Side-chain changes in a minibinder for a Bacillus LysR family protein

The target is a LysR family transcriptional regulator substrate-binding protein from an unclassified Bacillus, possibly a single domain of it.

Target sequence: TNIPLYTEEFYLAVPFDHHLAEREKVDLEEIKDIQLVLRPKNHNCRKLFDDAATSMGFVFKPIIELTDVNSILSIVKAGIGATILPNTLLASENAETFKVIKIVNPAISKEIAIVHHKEKYIGSAARNFIDLLVAYVNLTSLYVGGTENTLINL

Starting minibinder: GKYRVELNVTITHYNGGNIKQYHPQFIFILPEKEFKEFKKRVKRIQKLQKEDPKEGFFLTMTVKEL

Structure prediction before any mutation:
Amino acid sequence: TNIPLYTEEFYLAVPFDHHLAEREKVDLEEIKDIQLVLRPKNHNCRKLFDDAATSMGFVFKPIIELTDVNSILSIVKAGIGATILPNTLLASENAETFKVIKIVNPAISKEIAIVHHKEKYIGSAARNFIDLLVAYVNLTSLYVGGTENTLINL
Amino acid sequence: GKYRVELNVTITHYNGGNIKQYHPQFIFILPEKEFKEFKKRVKRIQKLQKEDPKEGFFLTMTVKEL
Repeated sequence: TNIPLYTEEFYLAVPFDHHLAEREKVDLEEIKDIQLVLRPKNHNCRKLFDDAATSMGFVFKPIIELTDVNSILSIVKAGIGATILPNTLLASENAETFKVIKIVNPAISKEIAIVHHKEKYIGSAARNFIDLLVAYVNLTSLYVGGTENTLINL
Repeated sequence: GKYRVELNVTITHYNGGNIKQYHPQFIFILPEKEFKEFKKRVKRIQKLQKEDPKEGFFLTMTVKEL
């Protein structure tokens, strides 16, 4: 069973003094040569970025690869590089030290959903948690982290 | 005010003697009114998880006022 939650869009986060900092949006090709900090290639979100770049005829070559989101953001806040992260995550951070820029042509997005095998028993706590997520996904900002894919497997 | 609410969930899957755990994190930005109702629902879930600890579902909540 698949329960859709939301579409997650990825934006560029740059230091305030970055040459792209004043842009409302950037084409994907415009970020191919900037200094990027990204998650490693075995991360599902990284594959999404790499597929988008390949479709435009280039390959991202990040200067630093880090798994931890807080570490990535610290590098951006220090002015060392830029990164690509979900807009919902960037909106949920107290981002006084970096700028958030929409990526277009193409935009990078993925669907976030809850899945469970129809034959698997789901207890009362998990069922109530699913109901909570569904009730609040349209009323507030929601970021889902700490998972390696677009599916929350219960 | 507004509240930044972080739900950290541990989901345990048992697969033929292998145990795999997932740790999804859910972050909400909620106005005070919505946060009060949200908190009640989270407490209900935490009560339910105590009643069936073998379900393999565990949730904690961290809150920061913005």

All structures and outcomes described here are computational predictions, not measurements.

The first round changes the binder by p.Phe26His, and the modelled interface deteriorates sharply. Phe26, on the binder's third strand, rests against target Phe129, Leu133, Leu142, Val144 and Ile152. Histidine loses Leu142 and Val144, and the strand's backbone hydrogen bonds to target Tyr143 and Gly145 disappear. A smaller, polar ring probably fills this hydrophobic site too poorly to hold the strand in place.

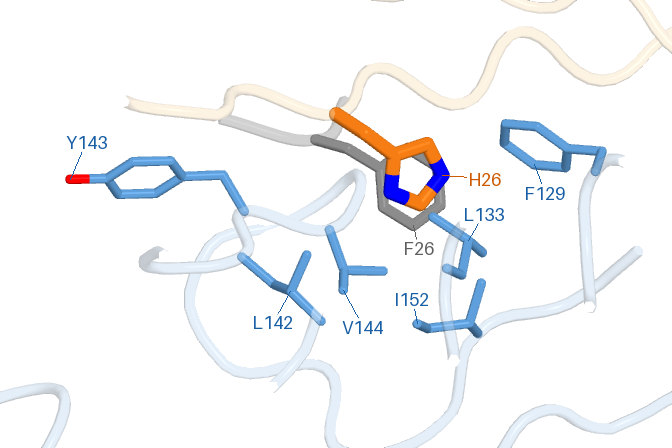
The change p.Phe26His beside target Phe129, Leu133, Leu142, Val144 and Ile152, with the old side chain gray, the new one orange and target residues blue. These views use one predicted model apiece and draw its polar contacts as dashes; the description keeps to bonds found in a majority of the models.

Next, p.Tyr22Leu/p.Pro24Ser scores level with the starting design and is not kept. On the binder's second strand, leucine only grazes target Asn153, which tyrosine lay against. In the following loop, serine is as peripheral to target Gly145 and Gly146 as proline was.

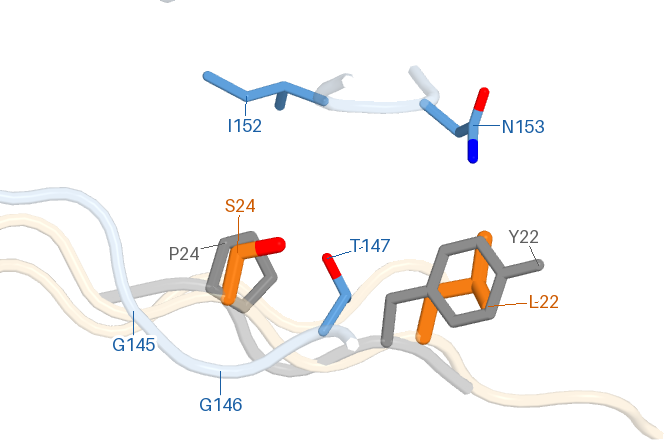
The changes p.Tyr22Leu/p.Pro24Ser near target Gly145, Gly146, Ile152 and Asn153.

The change p.Leu30Lys is predicted to be tolerated, without gain. Leu30, on the binder's third strand, touches target Tyr136 and Thr140, while lysine keeps only Tyr136. Its long aliphatic stem may substitute in part for leucine. The starting design stays.

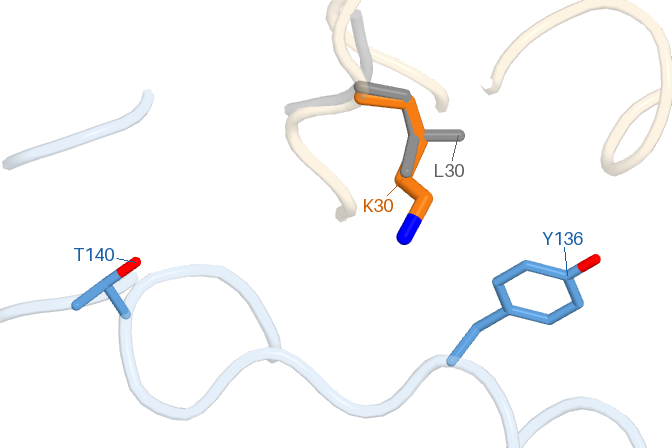
The change p.Leu30Lys beside target Tyr136 and Thr140.

With p.Ile29Leu, the binder is predicted to bind more tightly. Isoleucine touches target Ser92 and makes a backbone hydrogen bond to Thr140. Leucine lies against target Ala91, Ser92 and Ser141, and bonds backbone to backbone with Ser141. Moving the branch point one carbon outward may let the third strand settle more closely along the target's strand. This becomes the best design so far.

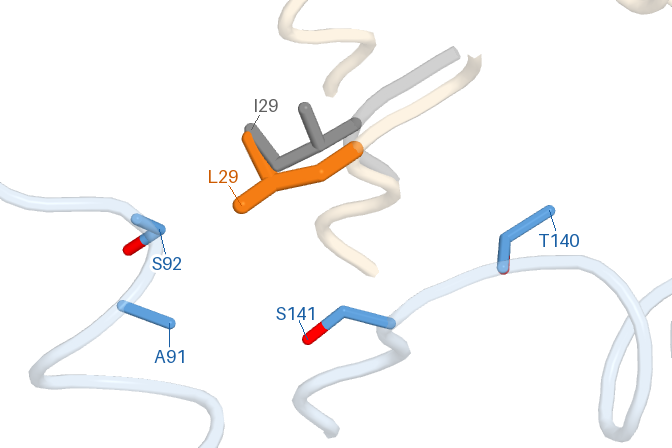
The change p.Ile29Leu among target Ala91, Ser92, Thr140 and Ser141.

Added to that design, p.His13Gln/p.Ile27Met is predicted to weaken binding and is dropped. On the binder's first strand, glutamine loses histidine's packing and hydrogen bond with target Asn153. On the third, methionine preserves isoleucine's packing and backbone pairing with target Tyr143, although binder Leu29 loses target Ala91. This round alone cannot apportion the cost.

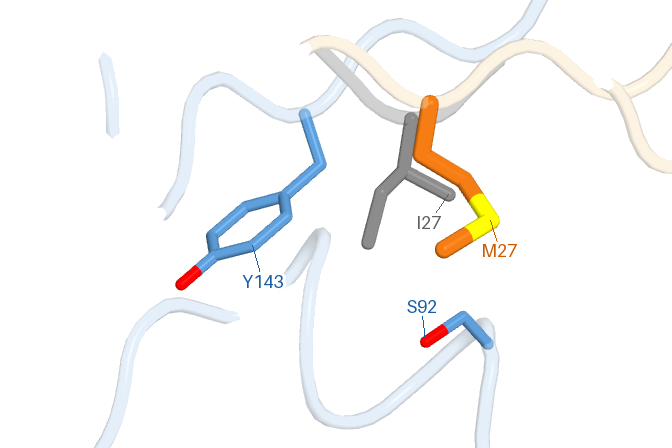
The change p.Ile27Met beside target Ser92 and Tyr143.

The variant p.Ile45Phe scores below the best design so far. From the binder's helix, Ile45 meets target Ala125, Asn128, Phe129 and Leu132. Phenylalanine retains only Ala125 and Phe129, and binder Leu48 loses target Ser124 and Ala125. The larger ring probably props the two helices apart, so isoleucine stays.

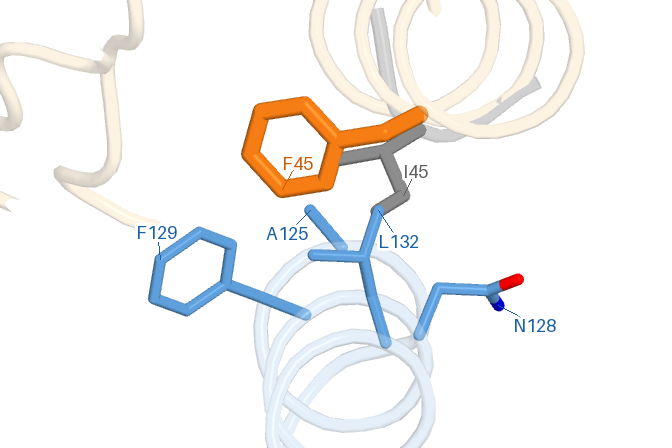
The change p.Ile45Phe against target Ala125, Asn128, Phe129 and Leu132.

One helical turn further along, p.Gln49Tyr leaves the modelled interface about as good as before. Both glutamine and tyrosine merely brush target Ala125, suggesting that the ring finds little surface to cover. It is not adopted.

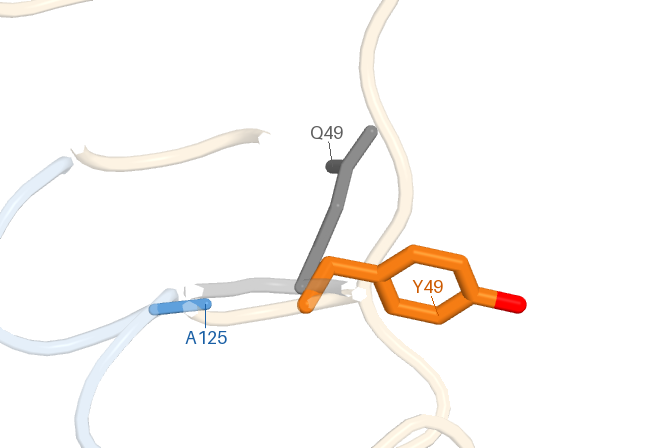
The change p.Gln49Tyr near target Ala125.

The pair p.Ile27Arg/p.Arg41Phe is predicted to be tolerated but brings no advantage. Arginine keeps the strand's contacts with target Tyr143, adding a hydrogen bond to Ser92 and a salt bridge to Glu93. On the binder's helix, phenylalanine extends the old contact with target Leu132 to Asn128 and Asp131. Binder Leu29, however, loses target Ala91 and Ser141 packing, which may offset these gains. Neither change is kept.

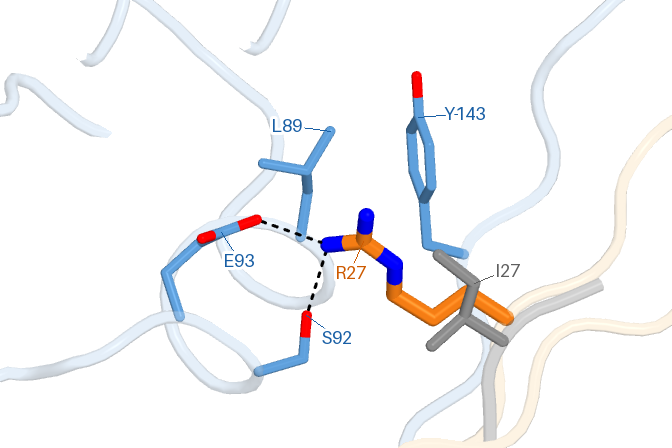
The change p.Ile27Arg near target Leu89, Ser92, Glu93 and Tyr143.

The variant p.Arg41Tyr/p.Glu55Ile scores far below the best design so far and is discarded. Previously, binder Arg41 touched target Leu132, and Glu55, in a loop, hydrogen-bonded to the backbone of target Gly123, Ala125 and Ala126. The prediction gives the variant no reliable placement on the target, so its new contacts are unknown.

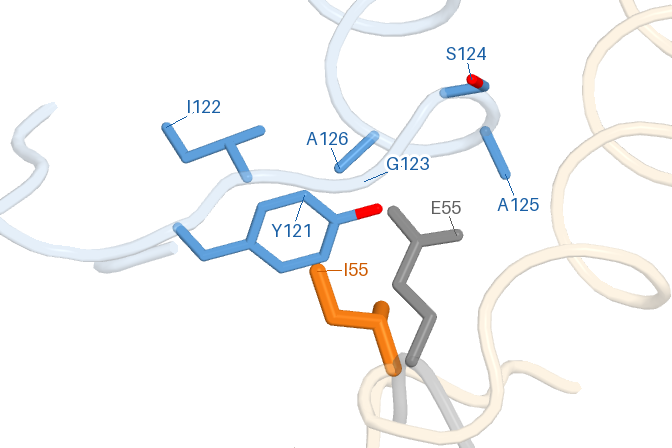
The change p.Glu55Ile, with the variant overlaid on the earlier design's pose, near target Gly123, Ala125 and Ala126.

Predicted binding is essentially unchanged by p.Pro24Phe. Proline skims the target from Gly145 to Thr147, whereas phenylalanine reaches target Ile152. An added hydrophobic contact from this binder loop seems worth little, and proline remains.

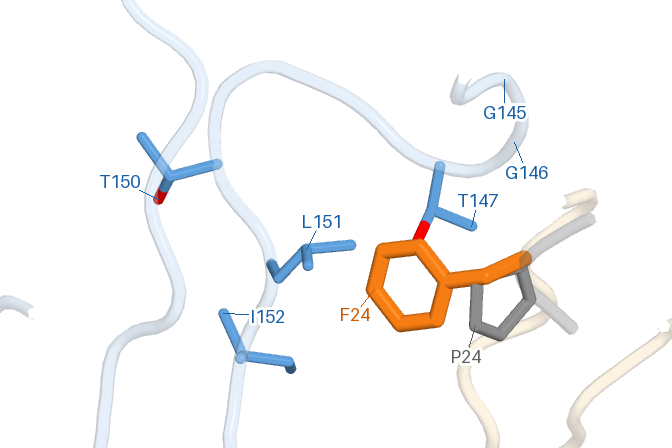
The change p.Pro24Phe near target Gly145, Gly146, Thr147 and Ile152.

On its own, p.His13Gln scores about level with the best design so far and is not retained. Glutamine again gives up the hydrogen bond to target Asn153, only skirting that residue and Lys120. The bond therefore appears dispensable, and the earlier loss with p.His13Gln/p.Ile27Met probably reflects the methionine or the combination.

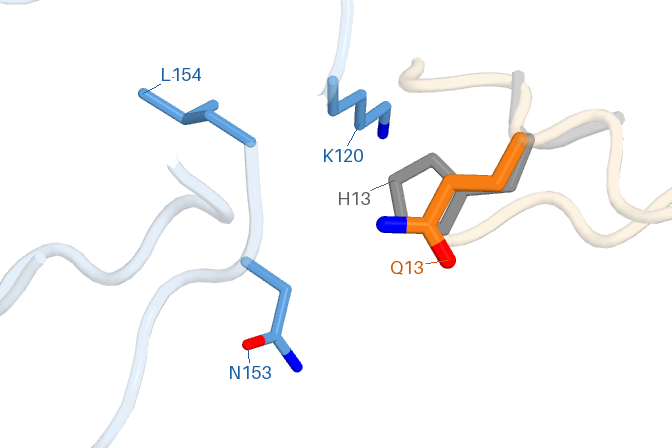
The change p.His13Gln near target Lys120, Asn153 and Leu154.

For p.Arg4Lys/p.Ile27Arg, the modelled interface neither improves nor deteriorates. On the binder's first strand, lysine loses arginine's hydrogen bond to the backbone of target Ser92. The new Arg27 again engages target Ser92 and Glu93, while binder Leu29 loses Ala91 and Ser92. Arginine at position 27 may be competing with Leu29 for this patch, and the pair is set aside.

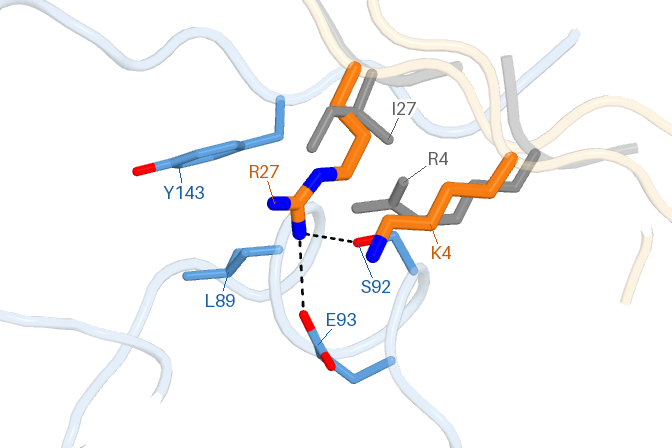
The changes p.Arg4Lys/p.Ile27Arg near target Ser92, Glu93 and Tyr143.

The combination p.His13Glu/p.Arg41Tyr is predicted to be tolerated, though it does not displace the best design so far. Glutamate trades histidine's contacts with target Asn153 for a salt bridge to Lys120. Tyrosine touches target Leu132, as arginine did. Since Tyr41 is accommodated here, suspicion for the earlier large loss falls on p.Glu55Ile, although that change has not been isolated.

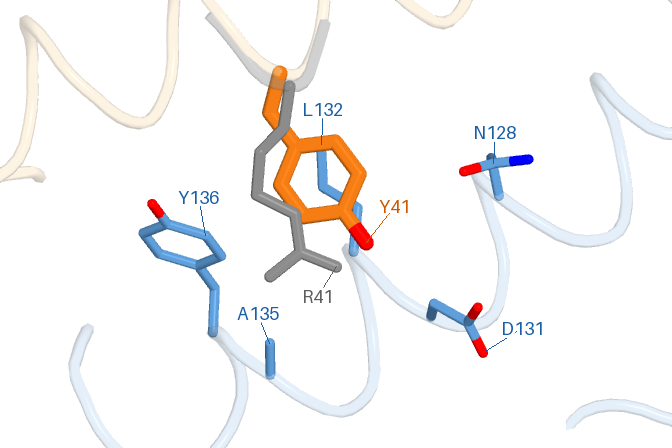
The change p.Arg41Tyr near target Asn128, Asp131, Leu132 and Tyr136.

With p.Leu48Asp, predicted binding holds steady. Leucine, on the binder's helix, lies against target Ser124, Ala125 and Asn128. Aspartate still touches the first two and hydrogen-bonds to Ser124 and Asn128. This partly polar patch seems to accept either chemistry, and leucine is left in place.

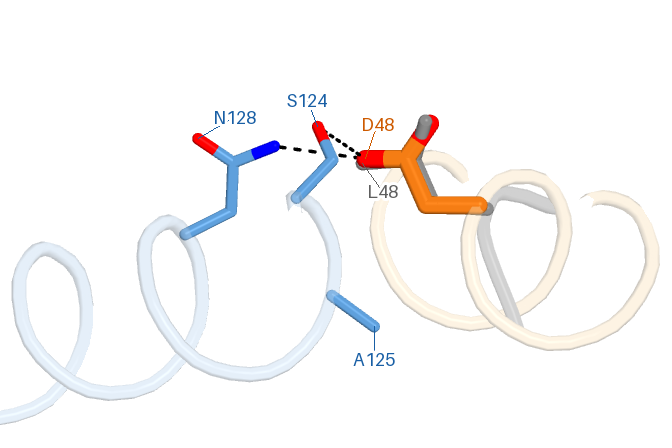
The change p.Leu48Asp beside target Ser124, Ala125 and Asn128.

The pair p.Glu34Tyr/p.Glu55Asp is predicted to strengthen binding. On the binder's helix, glutamate hardly reaches target Tyr136 and Leu139, but tyrosine settles against both, plausibly covering exposed hydrophobic surface. The shorter Asp55 gives up the hydrogen bonds to target Gly123, Ala125 and Ala126, while binder Asp52 gains one to target Tyr121. The Glu55 bonds thus look nonessential, so any harm from isoleucine there may owe more to its hydrophobic, branched character. Neither change can be credited alone, and both join Leu29 in the best design so far.

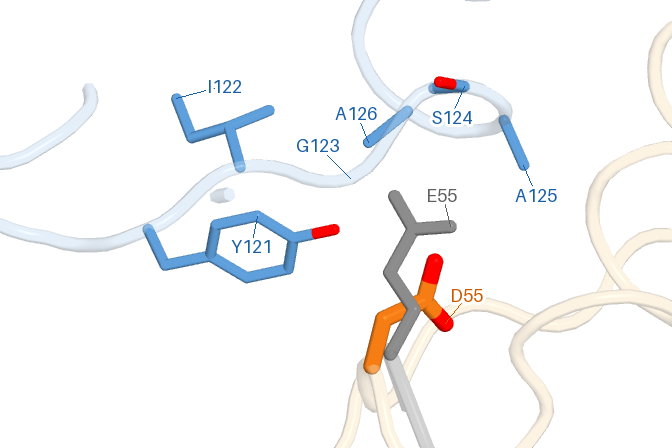
The change p.Glu55Asp near target Tyr121, Gly123, Ala125 and Ala126.

With p.Val9Trp/p.Arg41Met, the binder is predicted to bind much more weakly, and the pair is dropped. Methionine keeps arginine's contacts with target Leu132 and Tyr136. On the first strand, valine touches only target Phe129, whereas tryptophan also reaches Ile152 and Leu154 and hydrogen-bonds to the backbone of Asn153. Binder Arg4 and His13 lose their hydrogen bonds to the target. Because position 41 has accepted other side chains, crowding by tryptophan is the likelier cause, though unproven.

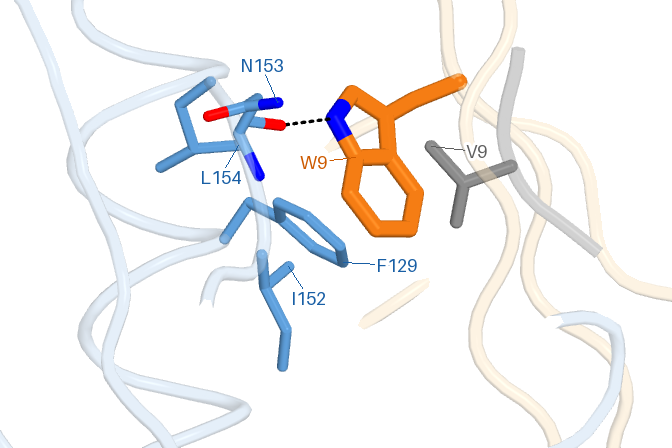
The change p.Val9Trp among target Phe129, Ile152, Asn153 and Leu154.

The variant p.Arg4His/p.Leu30Phe scores below the best design so far and is not kept. Histidine loses the hydrogen bond to target Ser92 and finds no stable partner. Phenylalanine keeps leucine's contacts with target Tyr136 and Thr140, but binder Tyr34 loses Tyr136 and Leu29 loses Ala91. The ring may crowd its neighbours, although the two changes cannot be separated.

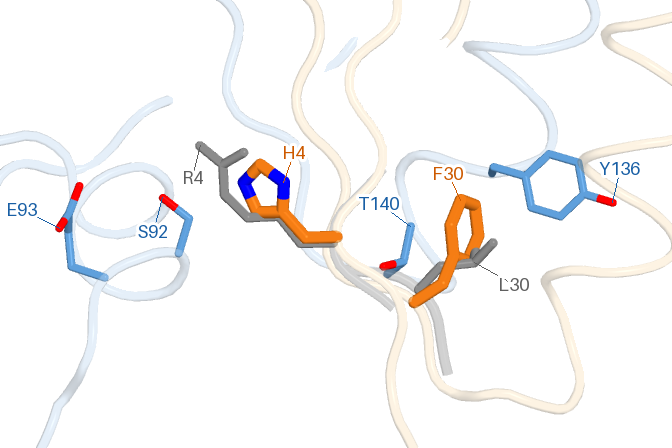
The changes p.Arg4His/p.Leu30Phe near target Ser92, Glu93, Tyr136 and Thr140.

The best design overall carries p.Ile29Leu/p.Glu34Tyr/p.Glu55Asp. It scores far above the starting design, and its interface is predicted with confidence.

Final minibinder: GKYRVELNVTITHYNGGNIKQYHPQFIFLLPEKYFKEFKKRVKRIQKLQKEDPKDGFFLTMTVKEL

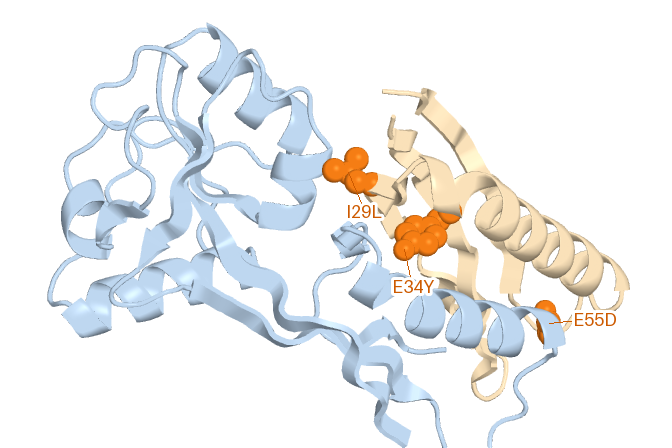
The whole final complex, with the target pale blue, the binder pale orange and the side chains that differ from the start as orange spheres.

The predictions favor a binder that pairs its third strand with target Ser141, Tyr143 and Gly145, and sets a large hydrophobic ring, Phe26, into the site between target Phe129, Leu133, Leu142, Val144 and Ile152. On that strand, leucine is preferred to isoleucine at position 29, and isoleucine at 27 and leucine at 30 remain unbeaten. Against the target's helix, they favor a compact aliphatic residue at binder position 45 and, as a pair, tyrosine at 34 over target Tyr136 and Leu139 with aspartate at 55. Binder Val9, Phe57 and Leu59 complete the cover of target Phe129.

Binder positions 13, 22, 24, 41, 48 and 49 appear more permissive, and added salt bridges to target Glu93 or Lys120 bring no net predicted gain in the pairs tried. The clearest things to avoid are a polar ring at binder position 26 and a bulky one at 45. With less certainty, since they come from paired changes, the predictions also disfavor tryptophan at 9, methionine at 27, isoleucine at 55, and histidine at 4 together with phenylalanine at 30.